Biochemist: Which surface of the target does the binder cover?

Structural biologist: A highly charged set of strands, with their neighbouring loops, on a PepSY domain-containing protein from Actinomycetes. The binder is a helical miniprotein that meets it mainly through helices 1 and 3. All structures and binding effects here are computed, and only experiments could confirm them.

Biochemist: The target sequence is MKAIEAAAGALPDGKVFDVEHANDGWEIKVASNGQEHKVRVSRDGARILGKQQTAKPSDDLAKAEQASVDAVKALRSAQQRQPGELDEMEIDRAADGTVVWEVGLRDGTATEHEVIVDAKTGEVR

The starting binder is DWFIKMPIETLQFEIDFLDEMIDFTKKRMKRIEKREGPGAEENPEYFMLSMELSELQGMDDILWEALNFYQEQLEILEALENQ

Co-folded model of the target and the binder:
Amino acid sequence: MKAIEAAAGALPDGKVFDVEHANDGWEIKVASNGQEHKVRVSRDGARILGKQQTAKPSDDLAKAEQASVDAVKALRSAQQRQPGELDEMEIDRAADGTVVWEVGLRDGTATEHEVIVDAKTGEVR
Amino acid sequence: DWFIKMPIETLQFEIDFLDEMIDFTKKRMKRIEKREGPGAEENPEYFMLSMELSELQGMDDILWEALNFYQEQLEILEALENQ
């Protein structure tokens, strides 16, 4: 959670749409001014370790712009359904064409539990 | 500042490529996890993917360190130009 807020704050009007583990912390994708950025954040979320604009924006940038529910709200909703620590989360397009958050949570086992959160309503599916 | 900006652009492209490979590898591992549950860690393909993931992440870390170095050099150069 702290890492998500740090990455969003690292860029003007930053909108987080992808969060993954890296060796030294988190690698987070942020939309800012119509461009896609990658931000490395320390494990504890206290430091920005690096940031860069991607060489070529992915399809996910357009999906991120369609989301009304931000990453933090989506994560909280997912954790209410499935207790666990964030493994990864990303914006995606569901089979019905709607934009959703795919939130991966781990509870100390090897298995990741995926929770789908509607990116417009915030409802867990 | 060509000698700094060109390596930055090259590194950005290489990092993006590695990140796509990492994502692809993680997704393959997760498909095995969903199929086999706790037994996934005993699957030989899963083991090979985990080793590949570790190698890709190590290379990615190296490229990020290089990128941070060149970005810092560019900041220093631009600060000097503004004096």
């Amino acid at each position: 959670m702290k890492a998500i807020e740090a990455a969003a704050g690292a860029l003007p009007d930053g909108k987080v749409f992808d969060v993954e583990h890296a060796n030294d912390g988190w690698e987070i994708k942020v939309a800012s001014n119509g461009q896609e950025h990658k931000v490395r954040v320390s494990r504890d979320g206290a430091r920005i370790l690096g940031k860069q604009q991607t060489a070529k924006p992915s399809d996910d940038l357009a999906k991120a712009e369609q989301a009304s529910v931000d990453a933090v709200k989506a994560l909280r909703s997912a954790q209410q359904r499935q207790p666990g620590e964030l493994d990864e989360m990303e914006i995606d397009r569901a089979a019905d064409g709607t934009v959703v958050w795919e939130v991966g949570l781990r509870d100390g086992t090897a298995t990741e539990h995926e929770v789908i959160v509607d990116a417009k309503t915030g409802e867990v599916r | 500042d060509w000698f700094i900006k060109m390596p930055i652009e090259t590194l950005q492209f290489e990092i993006d490529f590695l990140d796509e490979m990492i994502d692809f590898t993680k997704k393959r591992m997760k498909r095995i996890e969903k199929r086999e549950g706790p037994g996934a860690e005993e699957n030989p393909e899963y083991f090979m993917l985990s080793m590949e993931l570790s190698e890709l992440q190590g290379m990615d870390d190296i490229l990020w360190e290089a990128l941070n170095f060149y970005q810092e050099q560019l900041e220093i150069l631009e600060a000097l130009e503004n004096q």

Each round mutates the best binder so far, the incumbent. What does P44L do?

Structural biologist: Predicted binding is unchanged, so Pro44 stays. Neither proline nor leucine at this helix 3 position makes steady contact with the target.

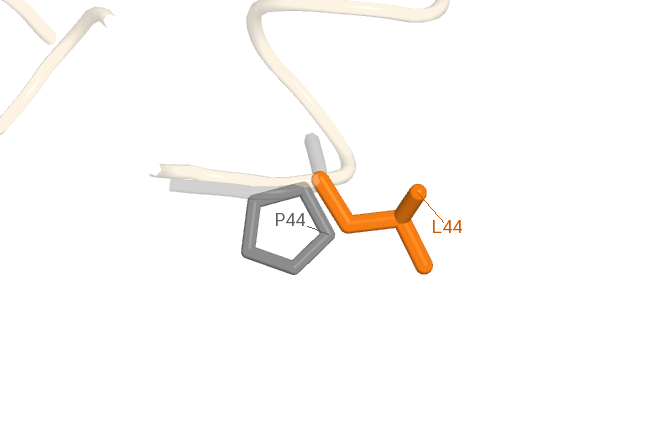
P44L, with no target residue near enough to draw; close-ups show old side chains in gray, new ones in orange and target residues in blue. In every panel, a dashed line is a polar contact in that particular model; the text follows the consensus of the predictions, so the two can differ.

Biochemist: What about D19S, K26R, E65A and F69Y?

Structural biologist: That is a poorer predicted binder. In the incumbent, Asp19 pairs with target Lys38 and Lys26 with target Glu20, while Glu65 and Phe69 have no steady partners. The variant cannot be placed reliably, so the cause is unclear.

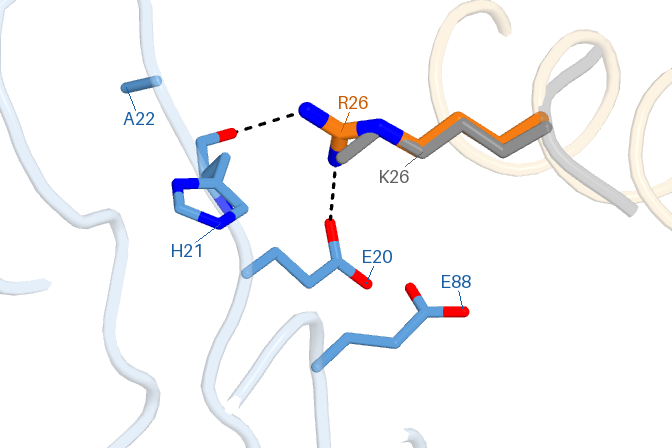
K26R beside target Glu20, His21, Ala22 and Glu88.

Biochemist: And Q12T, D16P, D19N and K30R?

Structural biologist: A large predicted loss, with no trustworthy pose. All are helix 1 contacts: Gln12 rests on target Gln52, both aspartates pair with Lys38, and Lys30 with Asp87, Glu88 and Glu112. Proline could distort the helix, but its effect isn't isolated.

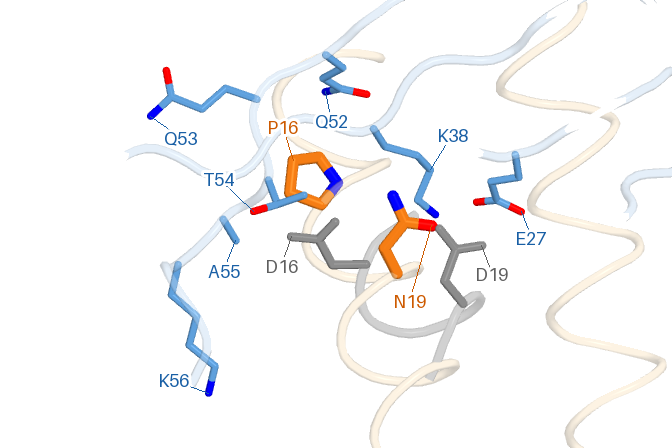
D16P and D19N near target Glu27, Lys38, Thr54 and Ala55.

Biochemist: How do F13R, G37L, P38L and L67Y fare?

Structural biologist: They score below the incumbent. Arg13 only grazes target Ala55, where phenylalanine packed, and neither new leucine holds a contact. Tyr67 still lies against target Gln52, joined by binder Ile15, but binder Gln71 loses its hydrogen bond to the Lys51 backbone. Either weakened contact might contribute.

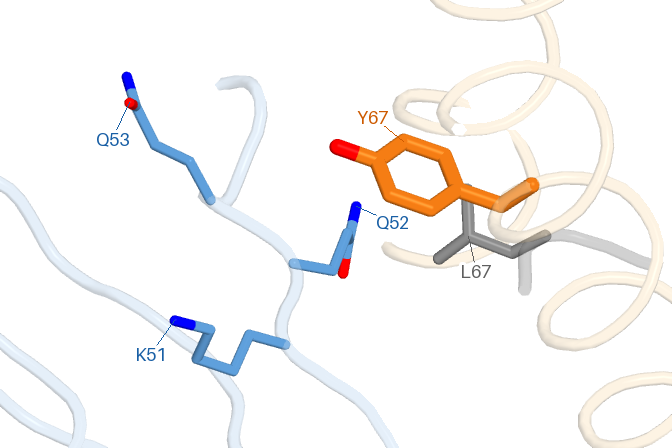
L67Y beside target Lys51, Gln52 and Gln53.

Biochemist: What happens with I15Q and E33H?

Structural biologist: Predicted binding is sharply reduced, and the pose becomes uncertain. Ile15 only brushes the target, whereas Glu33 forms a salt bridge with target Arg106. Histidine lacks that negative charge, though either mutation could matter.

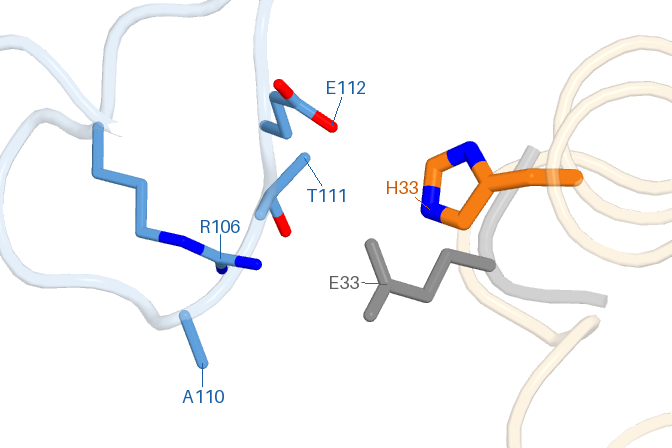
E33H near target Arg106, Ala110, Thr111 and Glu112.

Biochemist: And D16Y with W64R?

Structural biologist: The pair is expected to hurt badly, and gives no dependable pose. Asp16 holds target Lys38 and the Ala55 backbone. Trp64, on helix 3, spreads over target Lys38, Arg40 and Gly50 to Gln52, and hydrogen-bonds to Glu27. Arginine would trade that broad ring for a positive charge among positive neighbours, a plausible contributor.

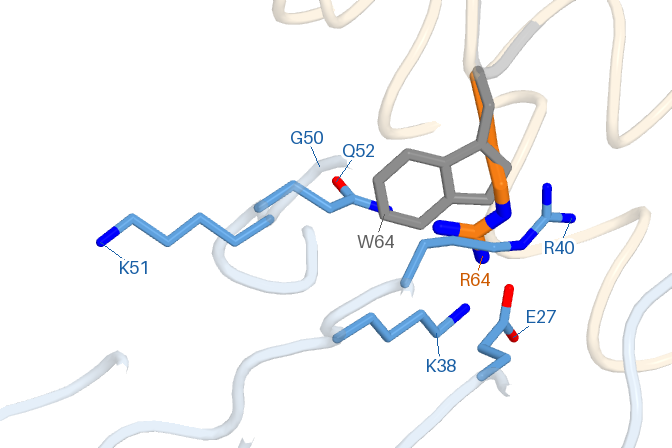
W64R, overlaid on the earlier design's pose, with target Glu27, Lys38, Arg40 and Gly50 to Gln52.

Biochemist: What of D16E, P38T, E41D and L67E?

Structural biologist: A much poorer predicted binder, again without a reliable pose. Binder positions 38 and 41 contribute little contact. Glu16 keeps the charge but lengthens the reach, and Glu67 puts a charge where leucine packed on target Gln52. Their effects can't be separated.

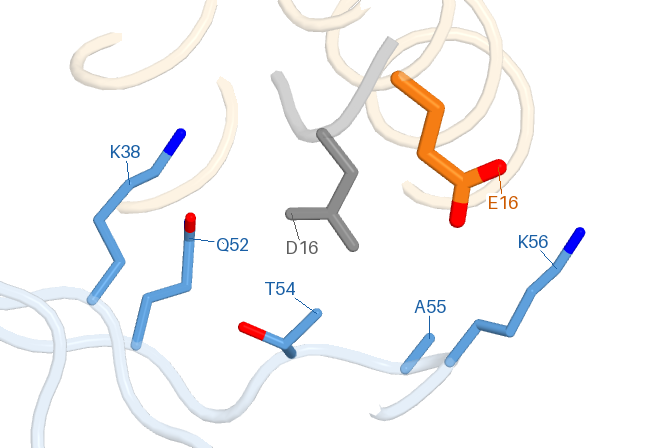
D16E near target Lys38, Thr54, Ala55 and Lys56.

Biochemist: How about D19S with D60S?

Structural biologist: A predicted gain, and the new incumbent. The aspartates paired with target Lys38 and Arg40 respectively, but both sat near the negative Glu27. Now Ser19 hydrogen-bonds to Glu27 and Ser60 to Arg40. Relieving repulsion seems to outweigh losing the salt bridges, although neither serine is tried alone.

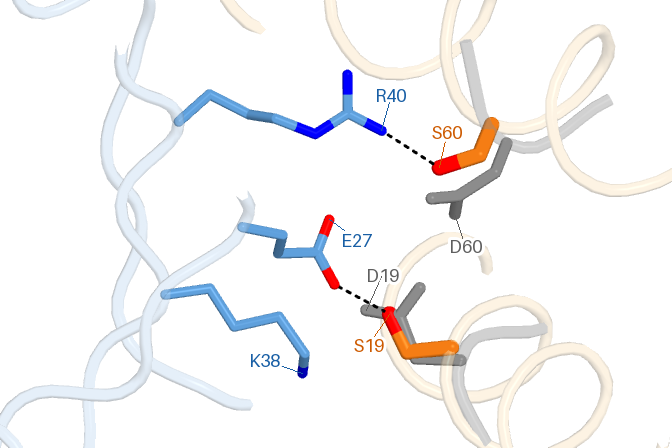
D19S and D60S with target Glu27, Lys38 and Arg40.

Biochemist: What does E14Q do?

Structural biologist: It scores level with the incumbent and is dropped. This helix 1 position has no lasting target contact, charged or neutral.

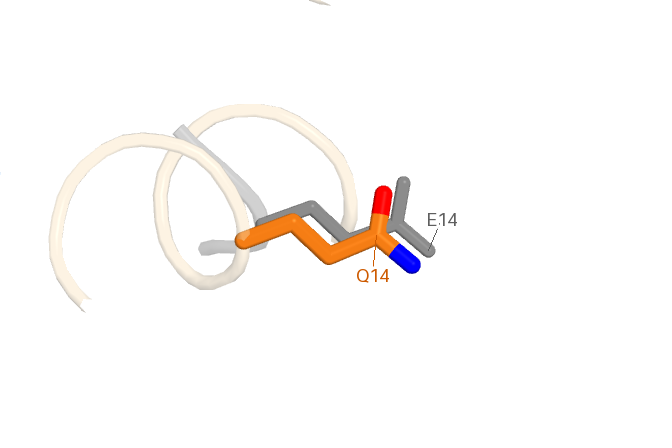
E14Q, with no target residue close enough to draw.

Biochemist: And F13N with N68F?

Structural biologist: A large predicted loss. Position 13 only grazes target Ala55, before and after. Asn68 hydrogen-bonded to the target's Leu49 backbone, which a phenylalanine side chain cannot do. Binder Lys26 also loses its bond to the His21 backbone, and Lys30 its bridge to Asp87, so the disturbance seems to spread.

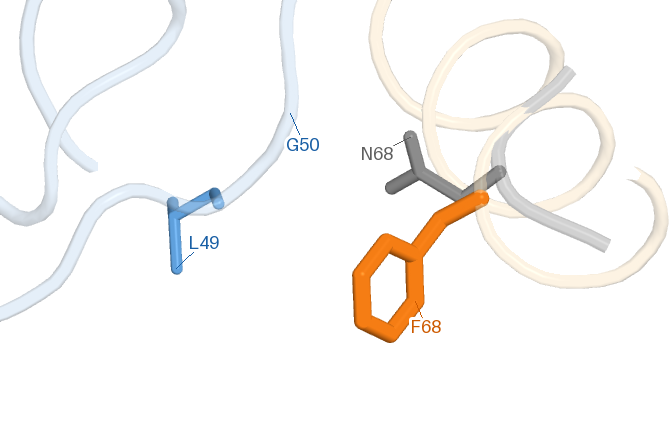
N68F beside target Leu49 and Gly50.

Biochemist: What about E33D alone?

Structural biologist: Predicted binding is reduced. The salt bridge to target Arg106 disappears, and nearby binder Lys30 loses its bridge to Asp87 and its packing on Glu112. The charge is the same, so aspartate is probably too short.

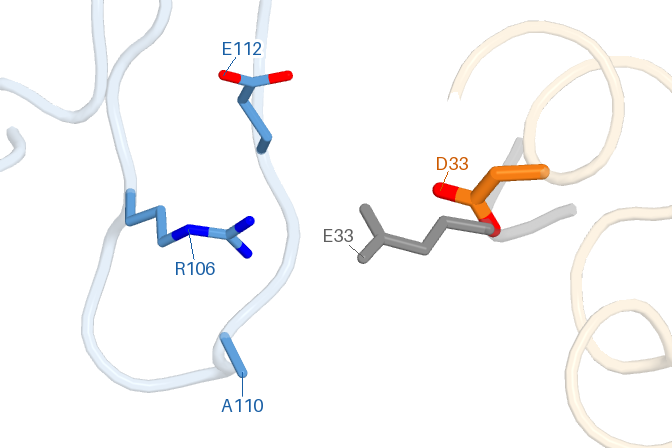
E33D near target Arg106, Ala110 and Glu112.

Biochemist: And D23K?

Structural biologist: It is a better predicted binder and becomes the incumbent. Binder Asp23 sat beside the target's like-charged Glu20. Lysine instead forms salt bridges with target Asp18, Glu20 and Glu90, apparently enough to offset approaching Lys29. The binder's own Glu20 also pairs with that Lys29.

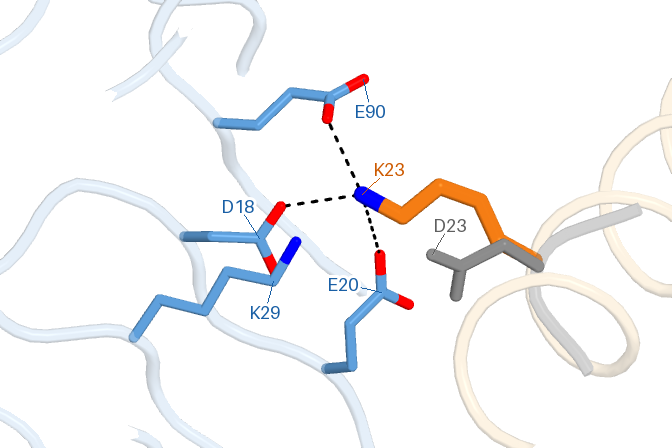
D23K among target Asp18, Glu20, Lys29 and Glu90.

Biochemist: How do K26R and G58N fare?

Structural biologist: Predicted binding holds steady, so neither is kept. Arg26 retains lysine's bonds to target Glu20 and the His21 backbone and adds packing on His21. Asn58 hydrogen-bonds to target Asn23, while binder Phe13 slips from Ala55. Extra contacts need not bring a predicted gain.

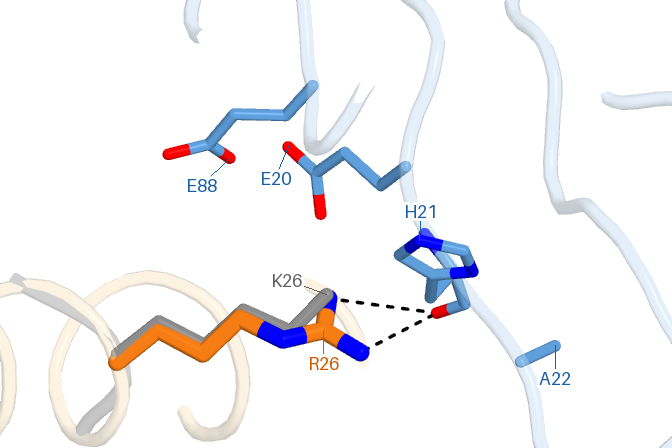
K26R with target Glu20, His21, Ala22 and Glu88.

Biochemist: And K26R with F17D?

Structural biologist: No predicted change, and the incumbent stands. Asp17 forms a salt bridge with target Lys56 where phenylalanine had no steady contact, and binder Phe13 and Asp16 also engage Lys56. Arg26 swaps target Glu20 for Asp87. The contacts don't explain why this brings no benefit.

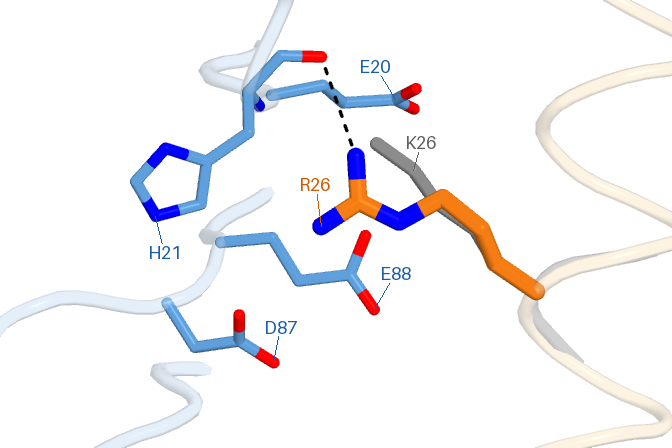
K26R near target Glu20, His21, Asp87 and Glu88.

Biochemist: What about K23H and L67V?

Structural biologist: They score about the same as the incumbent and are set aside. His23 replaces lysine's salt bridges with a hydrogen bond to target Glu20. Val67 still packs on target Gln52, which gains a hydrogen bond from binder Gln12. Perhaps that compensates, or perhaps removing the acid at position 23 was what mattered most.

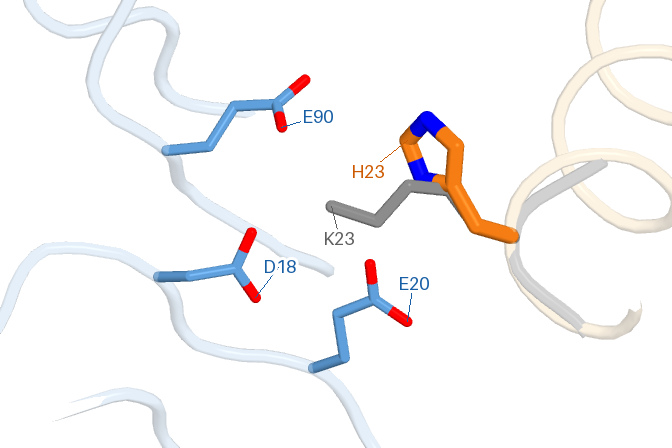
K23H beside target Asp18, Glu20 and Glu90.

Biochemist: And E9H, F17D, K26R and L67A?

Structural biologist: Predicted binding is improved, and all are carried forward. His9 packs on target Ala55, where glutamate had no steady contact. Asp17 pairs with Lys56, and Arg26 moves to Asp87. Ala67 packs on Gln52 and bonds to it through the backbone, while binder Gln12 engages Gln52 and Gln53. Since F17D with K26R was neutral, E9H or L67A probably contributes, perhaps in concert with them.

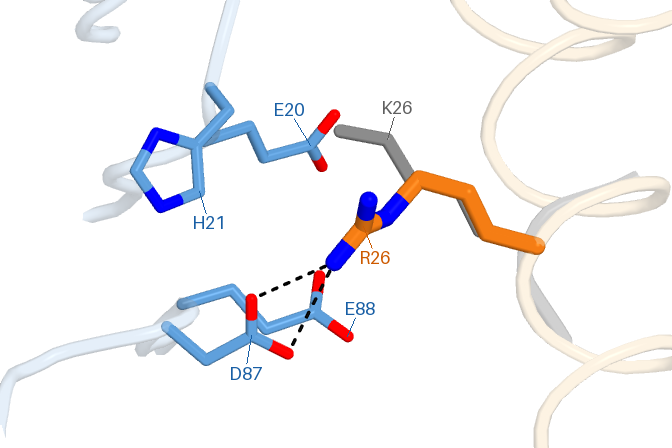
K26R among target Glu20, His21, Asp87 and Glu88.

Biochemist: What do T25V and I62G do?

Structural biologist: Predicted binding is essentially unchanged, so both are dropped. Neither position steadily touches the target, before or after. Binder Arg26 shifts from target Asp87 to Glu20 and His21, suggesting that either arrangement serves.

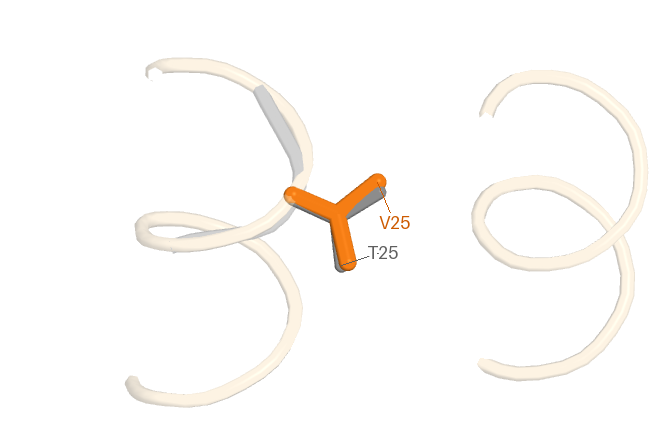
T25V, with no target residue within drawing range.

Biochemist: And K23Y, R26K, W64Y and N68H?

Structural biologist: That variant scores far below the incumbent and cannot be placed with confidence. Tyrosine removes the charge facing the target's acids at position 23 and offers a smaller ring at 64. Histidine may not reproduce Asn68's bonds to target Leu49 and Gln52. Lys26 served in earlier incumbents, making it the least likely cause.

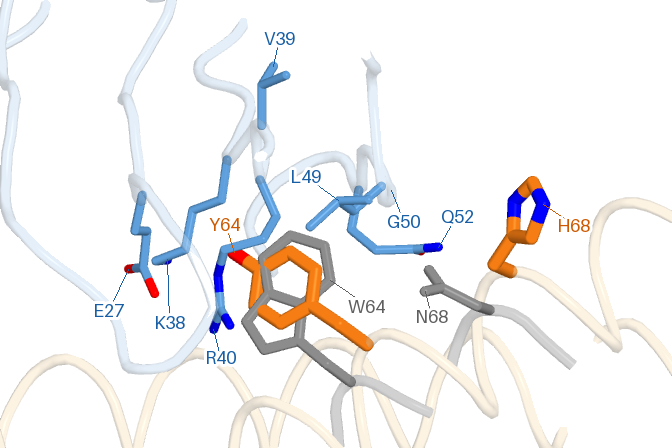
W64Y and N68H near target Glu27, Lys38, Arg40, Leu49 and Gln52.

Biochemist: Which design is best overall?

Structural biologist: The one carrying E9H, F17D, D19S, D23K, K26R, D60S and L67A. It is a far better predicted binder than the start, with a confidently modelled interface.

Its sequence is DWFIKMPIHTLQFEIDDLSEMIKFTRKRMKRIEKREGPGAEENPEYFMLSMELSELQGMSDILWEAANFYQEQLEILEALENQ

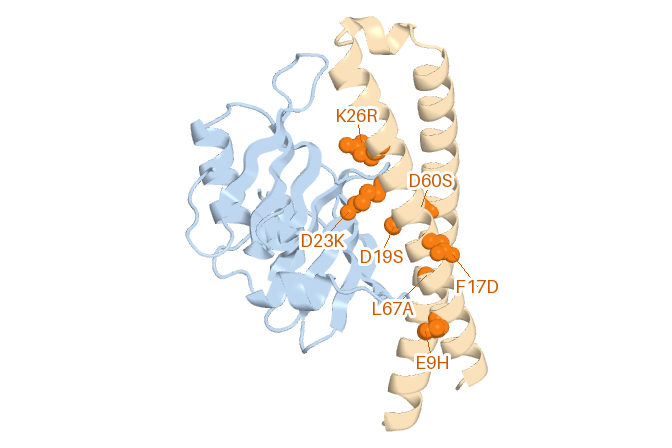
The final complex, with the target pale blue, the binder pale orange and side chains that differ from the start as orange spheres.

Biochemist: So what does this target want from a binder?

Structural biologist: The predictions favor matching its charges patch by patch. On helix 1, that means lysine at 23, though histidine may serve, and basic residues at 26 and 30, all facing the target's acids. Position 33 needs glutamate's reach to target Arg106. Asp16 and Asp17 meet the Lys38 and Lys56 region, with His9 and Phe13 packing on Ala55. Near target Glu27, small neutral hydrogen-bonders at 19 and 60 are favored as a pair.

On helix 3, the models retain Trp64's broad ring across the strands, Asp61 against target Arg40, and Asn68 bonded to the Leu49 backbone, with alanine fitting at 67. Every variant replacing Asp16, Trp64 or Asn68 is a large predicted loss, though always alongside other mutations. The predictions favor leaving those in place, avoiding acids beside target Glu20 and Glu27, and not shortening Glu33. Mutations away from the interface, such as those at 14, 25, 44 and 62, bring no predicted gain.